# Editing a minibinder against Pleckstrin homology domain-containing family F member 2

The target is Pleckstrin homology domain-containing family F member 2, from Pancrustacea.

Target sequence: MVDQLVNTDIDKKRIAFVESCFGSAGLPLAVKGRVLVGEGILTKACRKKPKPRQFFLFDDIVVYGNILINKKKYNKQRVIPLEEVKLQSLEDDGQFRNGWLICTRGKSFAVYAATAKEKDDWMSHIQRCIDDLLSSSGKKTI

Starting binder: QLSMWSLFISLLAEYSKGKDEDEEFGEFSAEDKKKIVERLKANVKSEEDRKQFKEFIELLDFILS

Computed backbone of the complex, before any changes:
């Protein structure tokens, strides 16, 4: 109740900053109650060569994009609803380390963090957001 | 080289449809899944490979459902 009102102004400013980084080509990200949980660069497996991408974890979606200017400008915004996501940890394999799959119906991709701690942090935070979403579908949220 | 994980990722990339080389793995047909499964199965040589093969089948089923 009161907590939600206090977080709304701060969260709106943080989300507006992310929107500004994607520019006019980006989709709106501000919705009532949405919280930016974390952000960072992950190496994303692509059809040819793995590439760095900027990721933003919100409490209900993951957003990522191509990096034009680190921490300032991104493009090719993609938005993935967390309610559709399944995570699968990957075993380390040569130079492909600290990876996991982000799977949705119809598509998936692998990402790799720089350290095992970052992998564990990302996977834990994403899974917590997924679990909270499933819990809130029971008509009450905390 | 050389693990079933590397083979799996390579197959996802090979059978993925789309115009952008940077796009995600997806848009598989049921026939694509069948071919991926056959190629993975042909490379199973150890019990560890069999465990990983089963995990990959479950992931493919999830992606296609």
């Amino acid at each position: 109740m009161v907590d939600q009102l206090v977080n709304t102004d701060i969260d709106k400013k943080r989300i507006a900053f992310v929107e500004s980084c994607f520019g006019s080509a980006g989709l709106p990200l501000a919705v009532k109650g949405r919280v930016l949980v974390g952000e960072g660069i992950l190496t994303k497996a692509c059809r040819k060569k793995p590439k760095p991408r900027q990721f933003f974890l919100f409490d209900d979606i993951v957003v990522y994009g191509n990096i034009l200017i680190n921490k300032k400008k991104y493009n090719k915004q993609r938005v993935i609803p967390l309610e559709e996501v399944k995570l699968q940890s990957l075993e380390d394999d040569g130079q492909f380390r600290n990876g996991w799959l982000i799977c949705t119906r119809g598509k998936s991709f692998a990402v790799y963090a720089a350290t095992a701690k970052e992998k564990d942090d990302w996977m834990s935070h994403i899974q917590r957001c997924i679990d909270d979403l499933l819990s809130s579908s029971g008509k009450k949220t905390i | 080289q050389l693990s079933m994980w590397s083979l799996f990722i390579s197959l996802l990339a090979e059978y993925s449809k789309g115009k952008d080389e940077d796009e995600e793995f997806g848009e598989f047909s049921a026939e694509d899944k069948k071919k991926i499964v056959e190629r993975l199965k042909a490379n199973v040589k150890s019990e560890e490979d069999r465990k990983q093969f089963k995990e990959f089948i479950e992931l493919l089923d999830f992606i296609l459902s």

Every structure and binding effect described here is inferred by computation, not observed in an experiment.

## The binder's long loop and flanking helices

The first variant makes K17E in the binder's long loop. The starting design has no reliable placement on the target, so K17 has no known partners. The variant ranks lower and is also unplaced, leaving no contacts to explain the result.

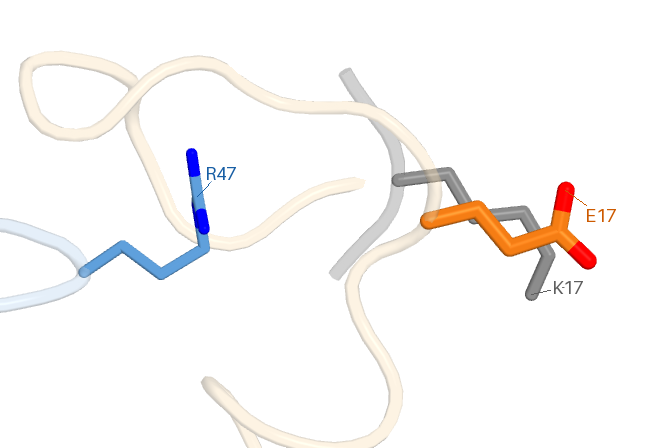
K17E near target R47, with the old side chain in gray, the new one in orange and target residues in blue. Each close-up shows one of several predicted models, with close polar atoms joined by dashes; the text counts only contacts that most of the models share.

F62L shrinks an aromatic residue in the binder's third helix, again with no assignable contacts. It is inferior by the score, and its position remains uncertain.

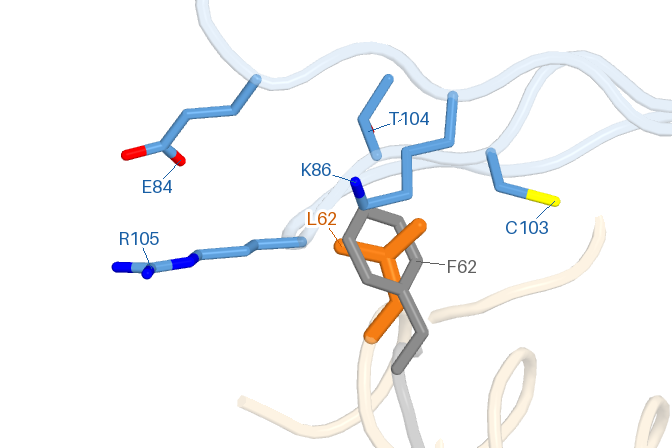
F62L with target E84, K86, C103, T104 and R105.

In the same helix, L59W swaps a leucine with no established partner for bulky tryptophan. The calculation disfavors it, with no dependable structure to show why.

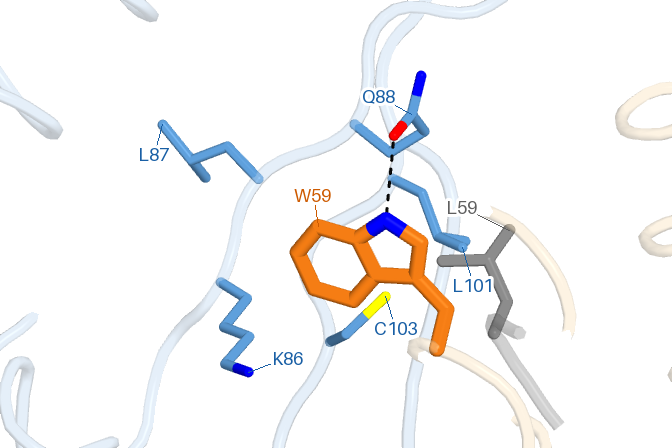
L59W with target K86, Q88, L101 and C103.

D22L and E24L make two acidic loop residues hydrophobic; neither has a defined contact beforehand. The ranking hardly moves and the binder is still unsettled, so the starting design remains the parent sequence.

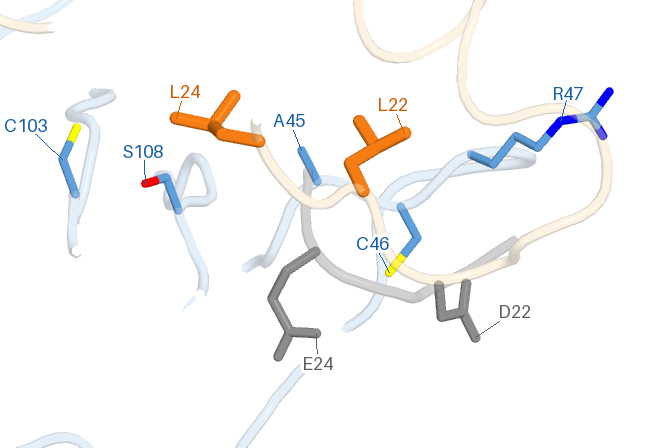
D22L and E24L near target A45, C46, R47, C103 and S108, with the old binder overlaid on the new pose.

A13F enlarges an alanine in the first helix, also without known contacts. Predicted binding is stronger, and this becomes the parent sequence. The binder now has a credible pose, with F13 lying against target A45, C46 and R47 and its backbone hydrogen-bonding to R47. The ring probably supplies packing surface that alanine lacks.

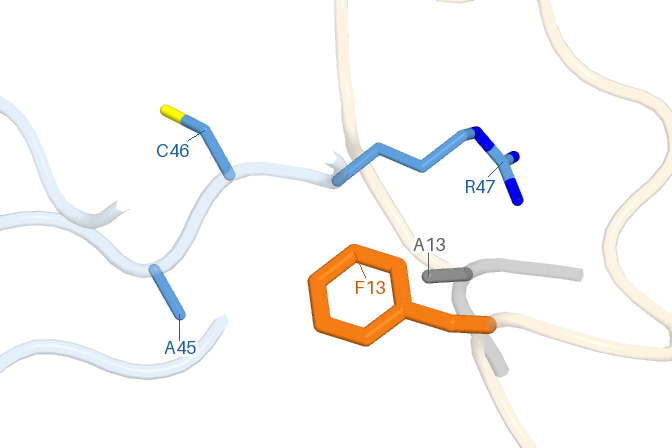
A13F with target A45, C46 and R47.

The next variant pairs D22L with E24R. Binder D22 forms a salt bridge with target R78 and a backbone hydrogen bond to K44, while binder E24 hydrogen-bonds to target Y64 and rests on K107 and F109. The variant ranks lower, and its placement becomes uncertain. Removing acids and adding a positive charge plausibly suits this basic patch poorly, though the edits cannot be judged separately.

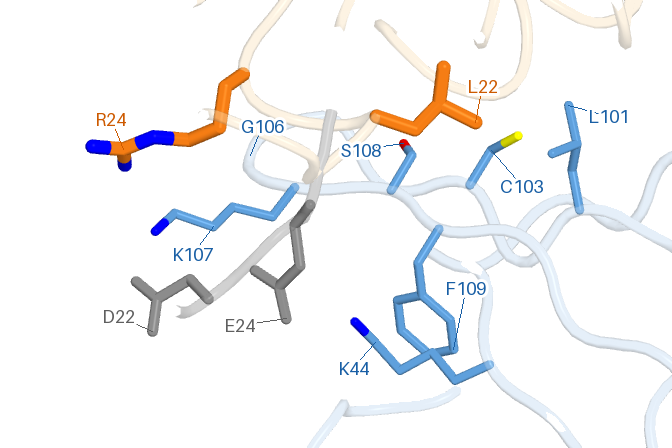
E24R and D22L near target K44, K107, S108 and F109, with the variant overlaid on the earlier design's pose.

E21D shortens a loop residue that has no lasting contact with the target. Predicted binding is essentially unchanged, and the edit is not kept. D21 finds no steady partner either.

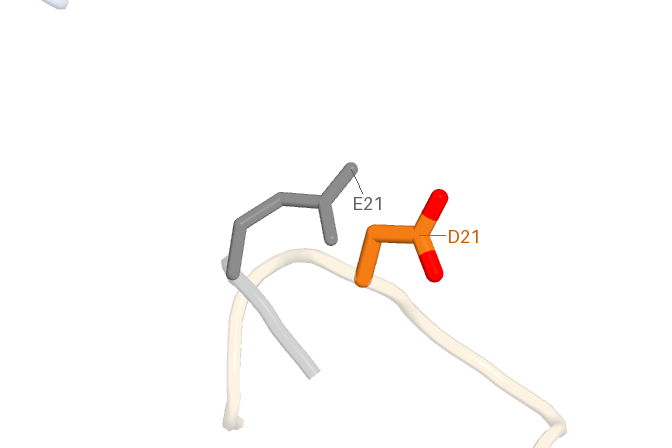
E21D, with no target residue close enough to draw.

## Around target L90, R47 and C103

W5S removes a large ring from the binder's first helix, where it lies against target Q88, L90 and E91. The variant is far superior by the score and becomes the parent sequence.

S5 still touches L90 and adds a hydrogen bond to the backbone of E91. Binder F8 now meets target L101, binder I9 meets L90, and the backbone of binder S3 bonds to target D93. Tryptophan may have been propping the helix away from the surface, so that a smaller residue lets its neighbors settle in.

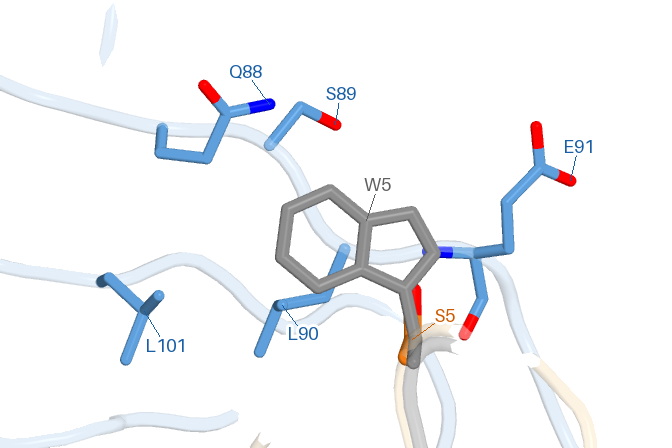
W5S with target Q88, S89, L90, E91 and L101.

D22E lengthens a loop acid that, in this parent sequence, only grazes target R47. The calculation has no real preference, so D22 stays. E22 forms a salt bridge with target K51, but exposed ion pairs compete with water and may add little.

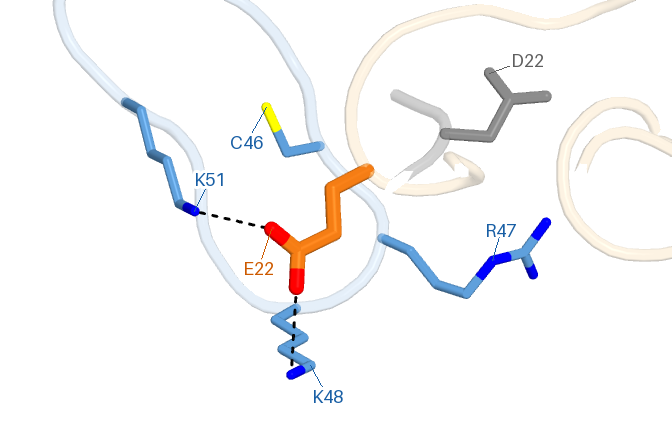
D22E near target C46, R47, K48 and K51, with the old binder overlaid on the new pose.

F62L is tried again, now with binder F62 resting on target K86, C103 and T104. By the model, the variant is less likely to bind. Leucine keeps K86 and C103 but loses T104, and binder Q52 leaves target E91. Although binder I63 gains target S108, the smaller side chain seems to cover this patch less well.

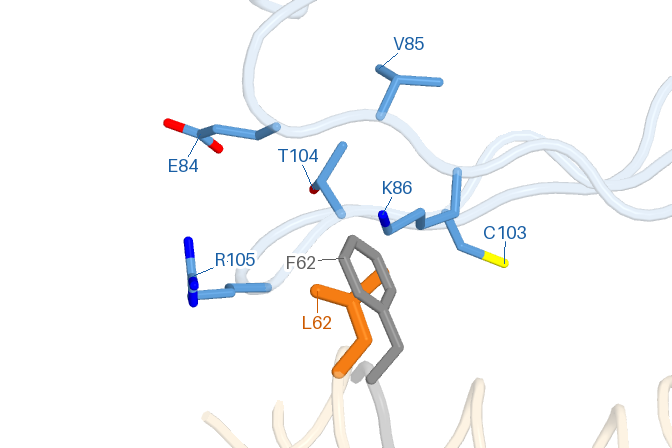
F62L with target V85, K86, C103 and T104.

I9S puts a small polar residue where the binder's isoleucine packs against target L90 and L101. Predicted binding is much weaker. Serine reaches only L90. Binder S3 trades target D93 for E91, and binder F13 loses its backbone bond to target R47. Isoleucine likely seats the whole helix by filling the space between the leucines.

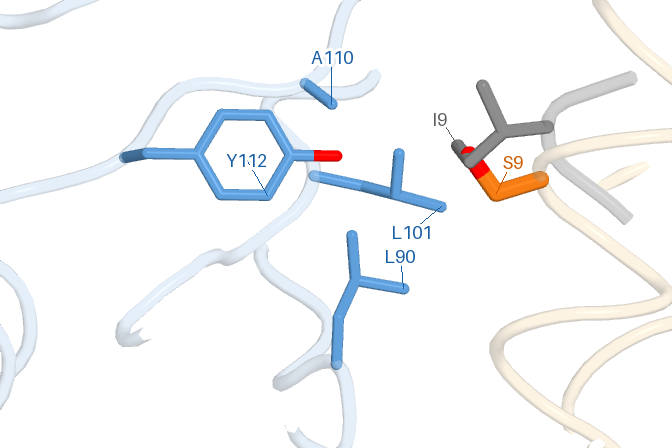
I9S with target L90, L101, A110 and Y112.

## The third helix along target K86, Q88 and E91

F62Q replaces the binder ring that covers target K86, C103 and T104 with a polar amide. The calculation strongly disfavors it. Q62 holds no stable contact. Binder I63 picks up K86 and T104, but binder L59 loses K86 and binder S65 loses its hydrogen bond to target R105. Together with the leucine result, this suggests that both size and hydrophobicity matter here.

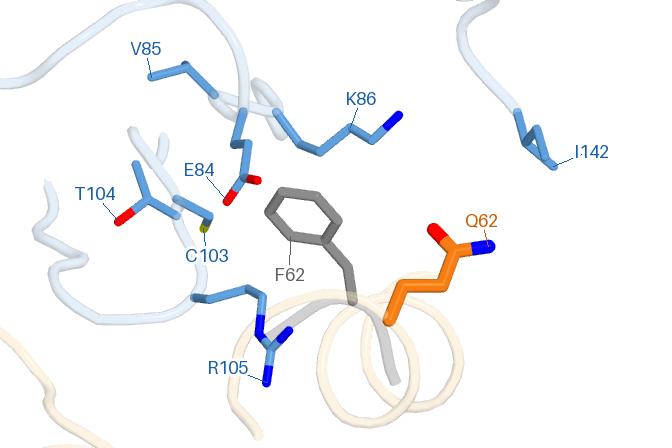
F62Q with target K86, C103, T104 and R105.

Binder F56 leans on target Q88 and L90, and F56I exchanges its ring for a branched chain. The variant ranks far lower. I56 has no consistent contact, and a new salt bridge between binder E24 and target K107 does not compensate. Isoleucine is probably too short to span the gap.

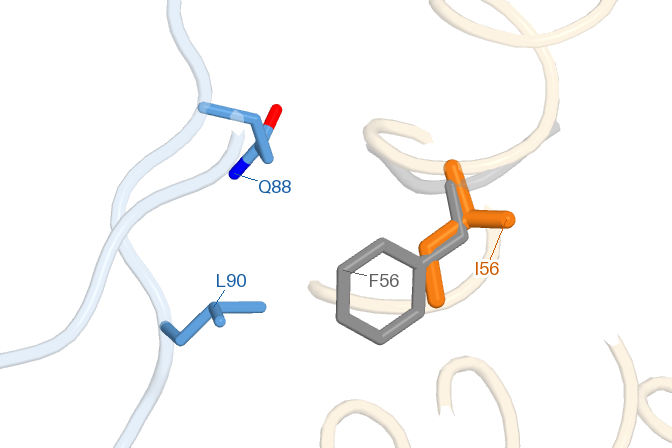
F56I with target Q88 and L90.

I63K introduces a charge near the binder's C-terminus, where isoleucine touches target C103. The two sequences rank about equally, and the edit is left behind. K63 hydrogen-bonds to target S108 and the backbones of T104 and G106. Binder E24 also pairs with target K107, while binder D49 comes close to the like-charged target E91. Gains and losses may simply cancel.

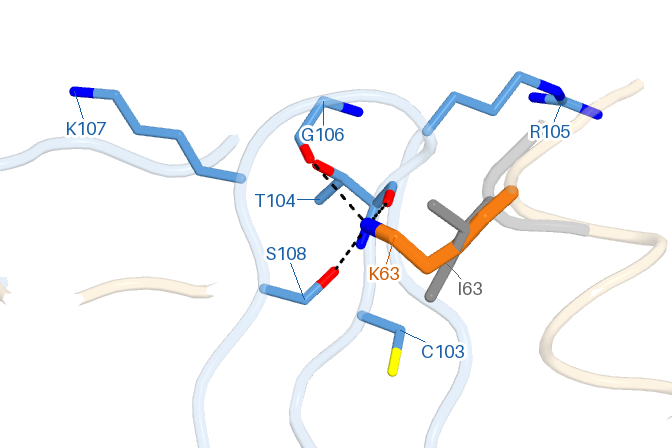
I63K with target C103, T104, G106 and S108.

E48Q neutralizes a binder acid that sits near the negative charge of target E91. It is neither superior nor inferior by the score, so E48 remains. Q48 removes the like-charge pairing without gaining a partner, which suggests the repulsion costs little.

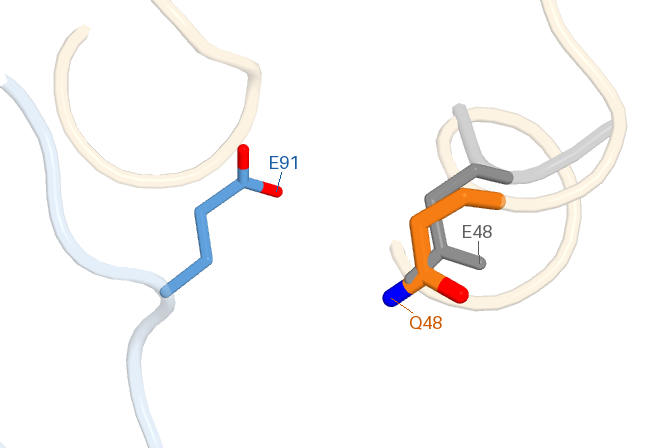
E48Q with target E91.

## The contacts at target D93, Y64 and R47

S3D and E55R come together. Binder S3 nestles against target D93 and hydrogen-bonds to it through both backbone and side chain, while binder E55 hydrogen-bonds to target Q88. The model finds this variant much less likely to bind.

D3 loses those bonds and places its charge beside D93. R55 still bonds to Q88 and also packs on it, but binder F56 loses target Q88 and L90, and binder L59 loses target K86. Repulsion and a disturbed third helix are both plausible causes, and neither edit is tested alone.

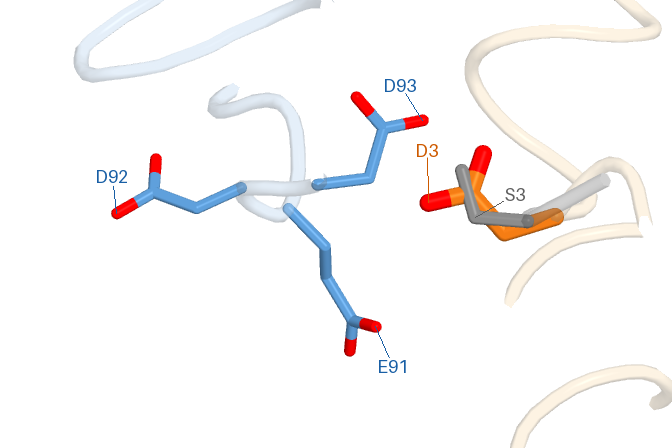
S3D with target E91, D92 and D93.

E24I makes a loop acid hydrophobic. Binder E24 forms a salt bridge with target R78, hydrogen-bonds to Y64 and lies against K107 and F109. Predicted binding is far weaker, and the binder no longer has a trustworthy placement. Isoleucine can make neither polar bond, so the acid probably helps anchor the loop in this parent sequence.

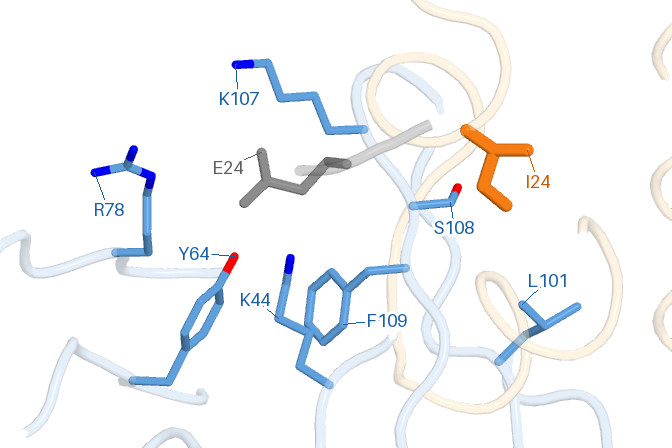
E24I near target K44, Y64, R78, K107 and F109, with the variant overlaid on the earlier design's pose.

F13A and E21D restore the original alanine and shorten a loop acid. Binder F13 packs against target A45, C46 and R47, with a backbone bond to R47, whereas binder E21 has no regular partner. The calculation favors the pair, and both edits are kept.

A13 only brushes R47, while D21 lies against target R47 and K48 and bonds to them backbone to backbone. Binder D22 gains K48, and binder E23 touches target R78 and takes over the Y64 bond from E24. Binder F56 loses target L90. Removing the ring may make room for the loop, but E21D alone was neutral in an earlier parent sequence and F13A is never isolated, so neither edit can claim the gain.

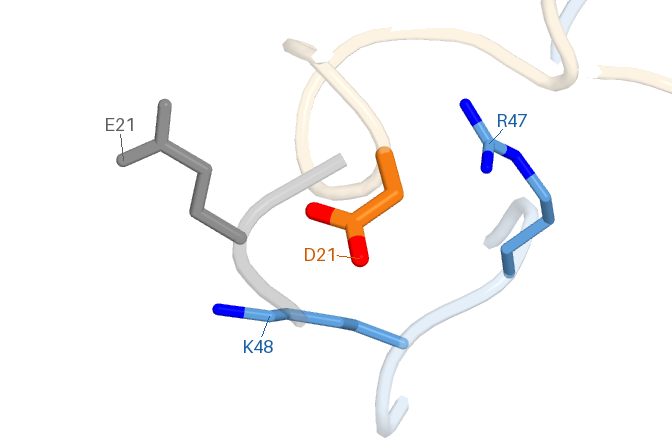
E21D near target R47 and K48, with the old binder overlaid on the new pose.

## What this target wants from a binder

That last variant is the best overall. It ranks far above the start and has a confidently predicted interface, yet differs only by W5S and E21D.

Final binder: QLSMSSLFISLLAEYSKGKDDDEEFGEFSAEDKKKIVERLKANVKSEEDRKQFKEFIELLDFILS

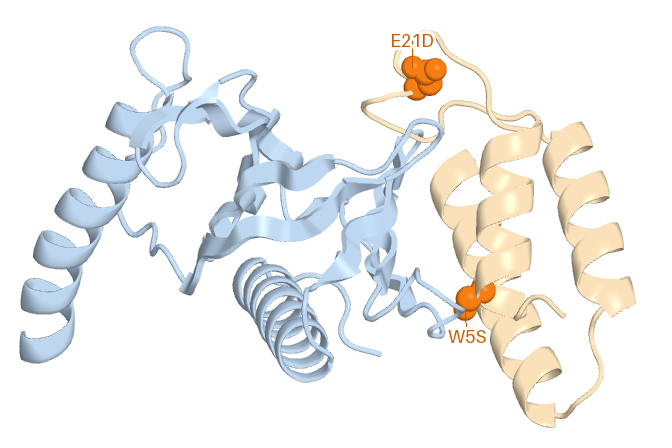
The final complex, with the target in pale blue, the binder in pale orange and side chains that differ from the start as orange spheres.

On the binder's first helix, the predictions favor a small serine at position 5 beside target E91, with hydrophobic F8 and I9 covering L101 and L90. Just before the helix, neutral S3 hydrogen-bonds to target D93.

On the third helix, they favor phenylalanine at 56 against target Q88 and at 62 against K86, C103 and T104, with binder L59 packed between. Binder positions 48 and 63 tolerate the changes tried.

Between the helices, they favor an acidic loop, binder D20 through E24, facing target K44, K51, R53, R78 and K107. Backbone bonds from binder D21 to target R47 and K48 help hold it, and binder F25 packs on target C46, S108 and F109. With the loop in this arrangement, position 13 can be small.

The predictions argue against tryptophan at binder position 5, serine at 9, isoleucine at 24 or 56, leucine or glutamine at 62, and the combination of an acid at 3 with arginine at 55.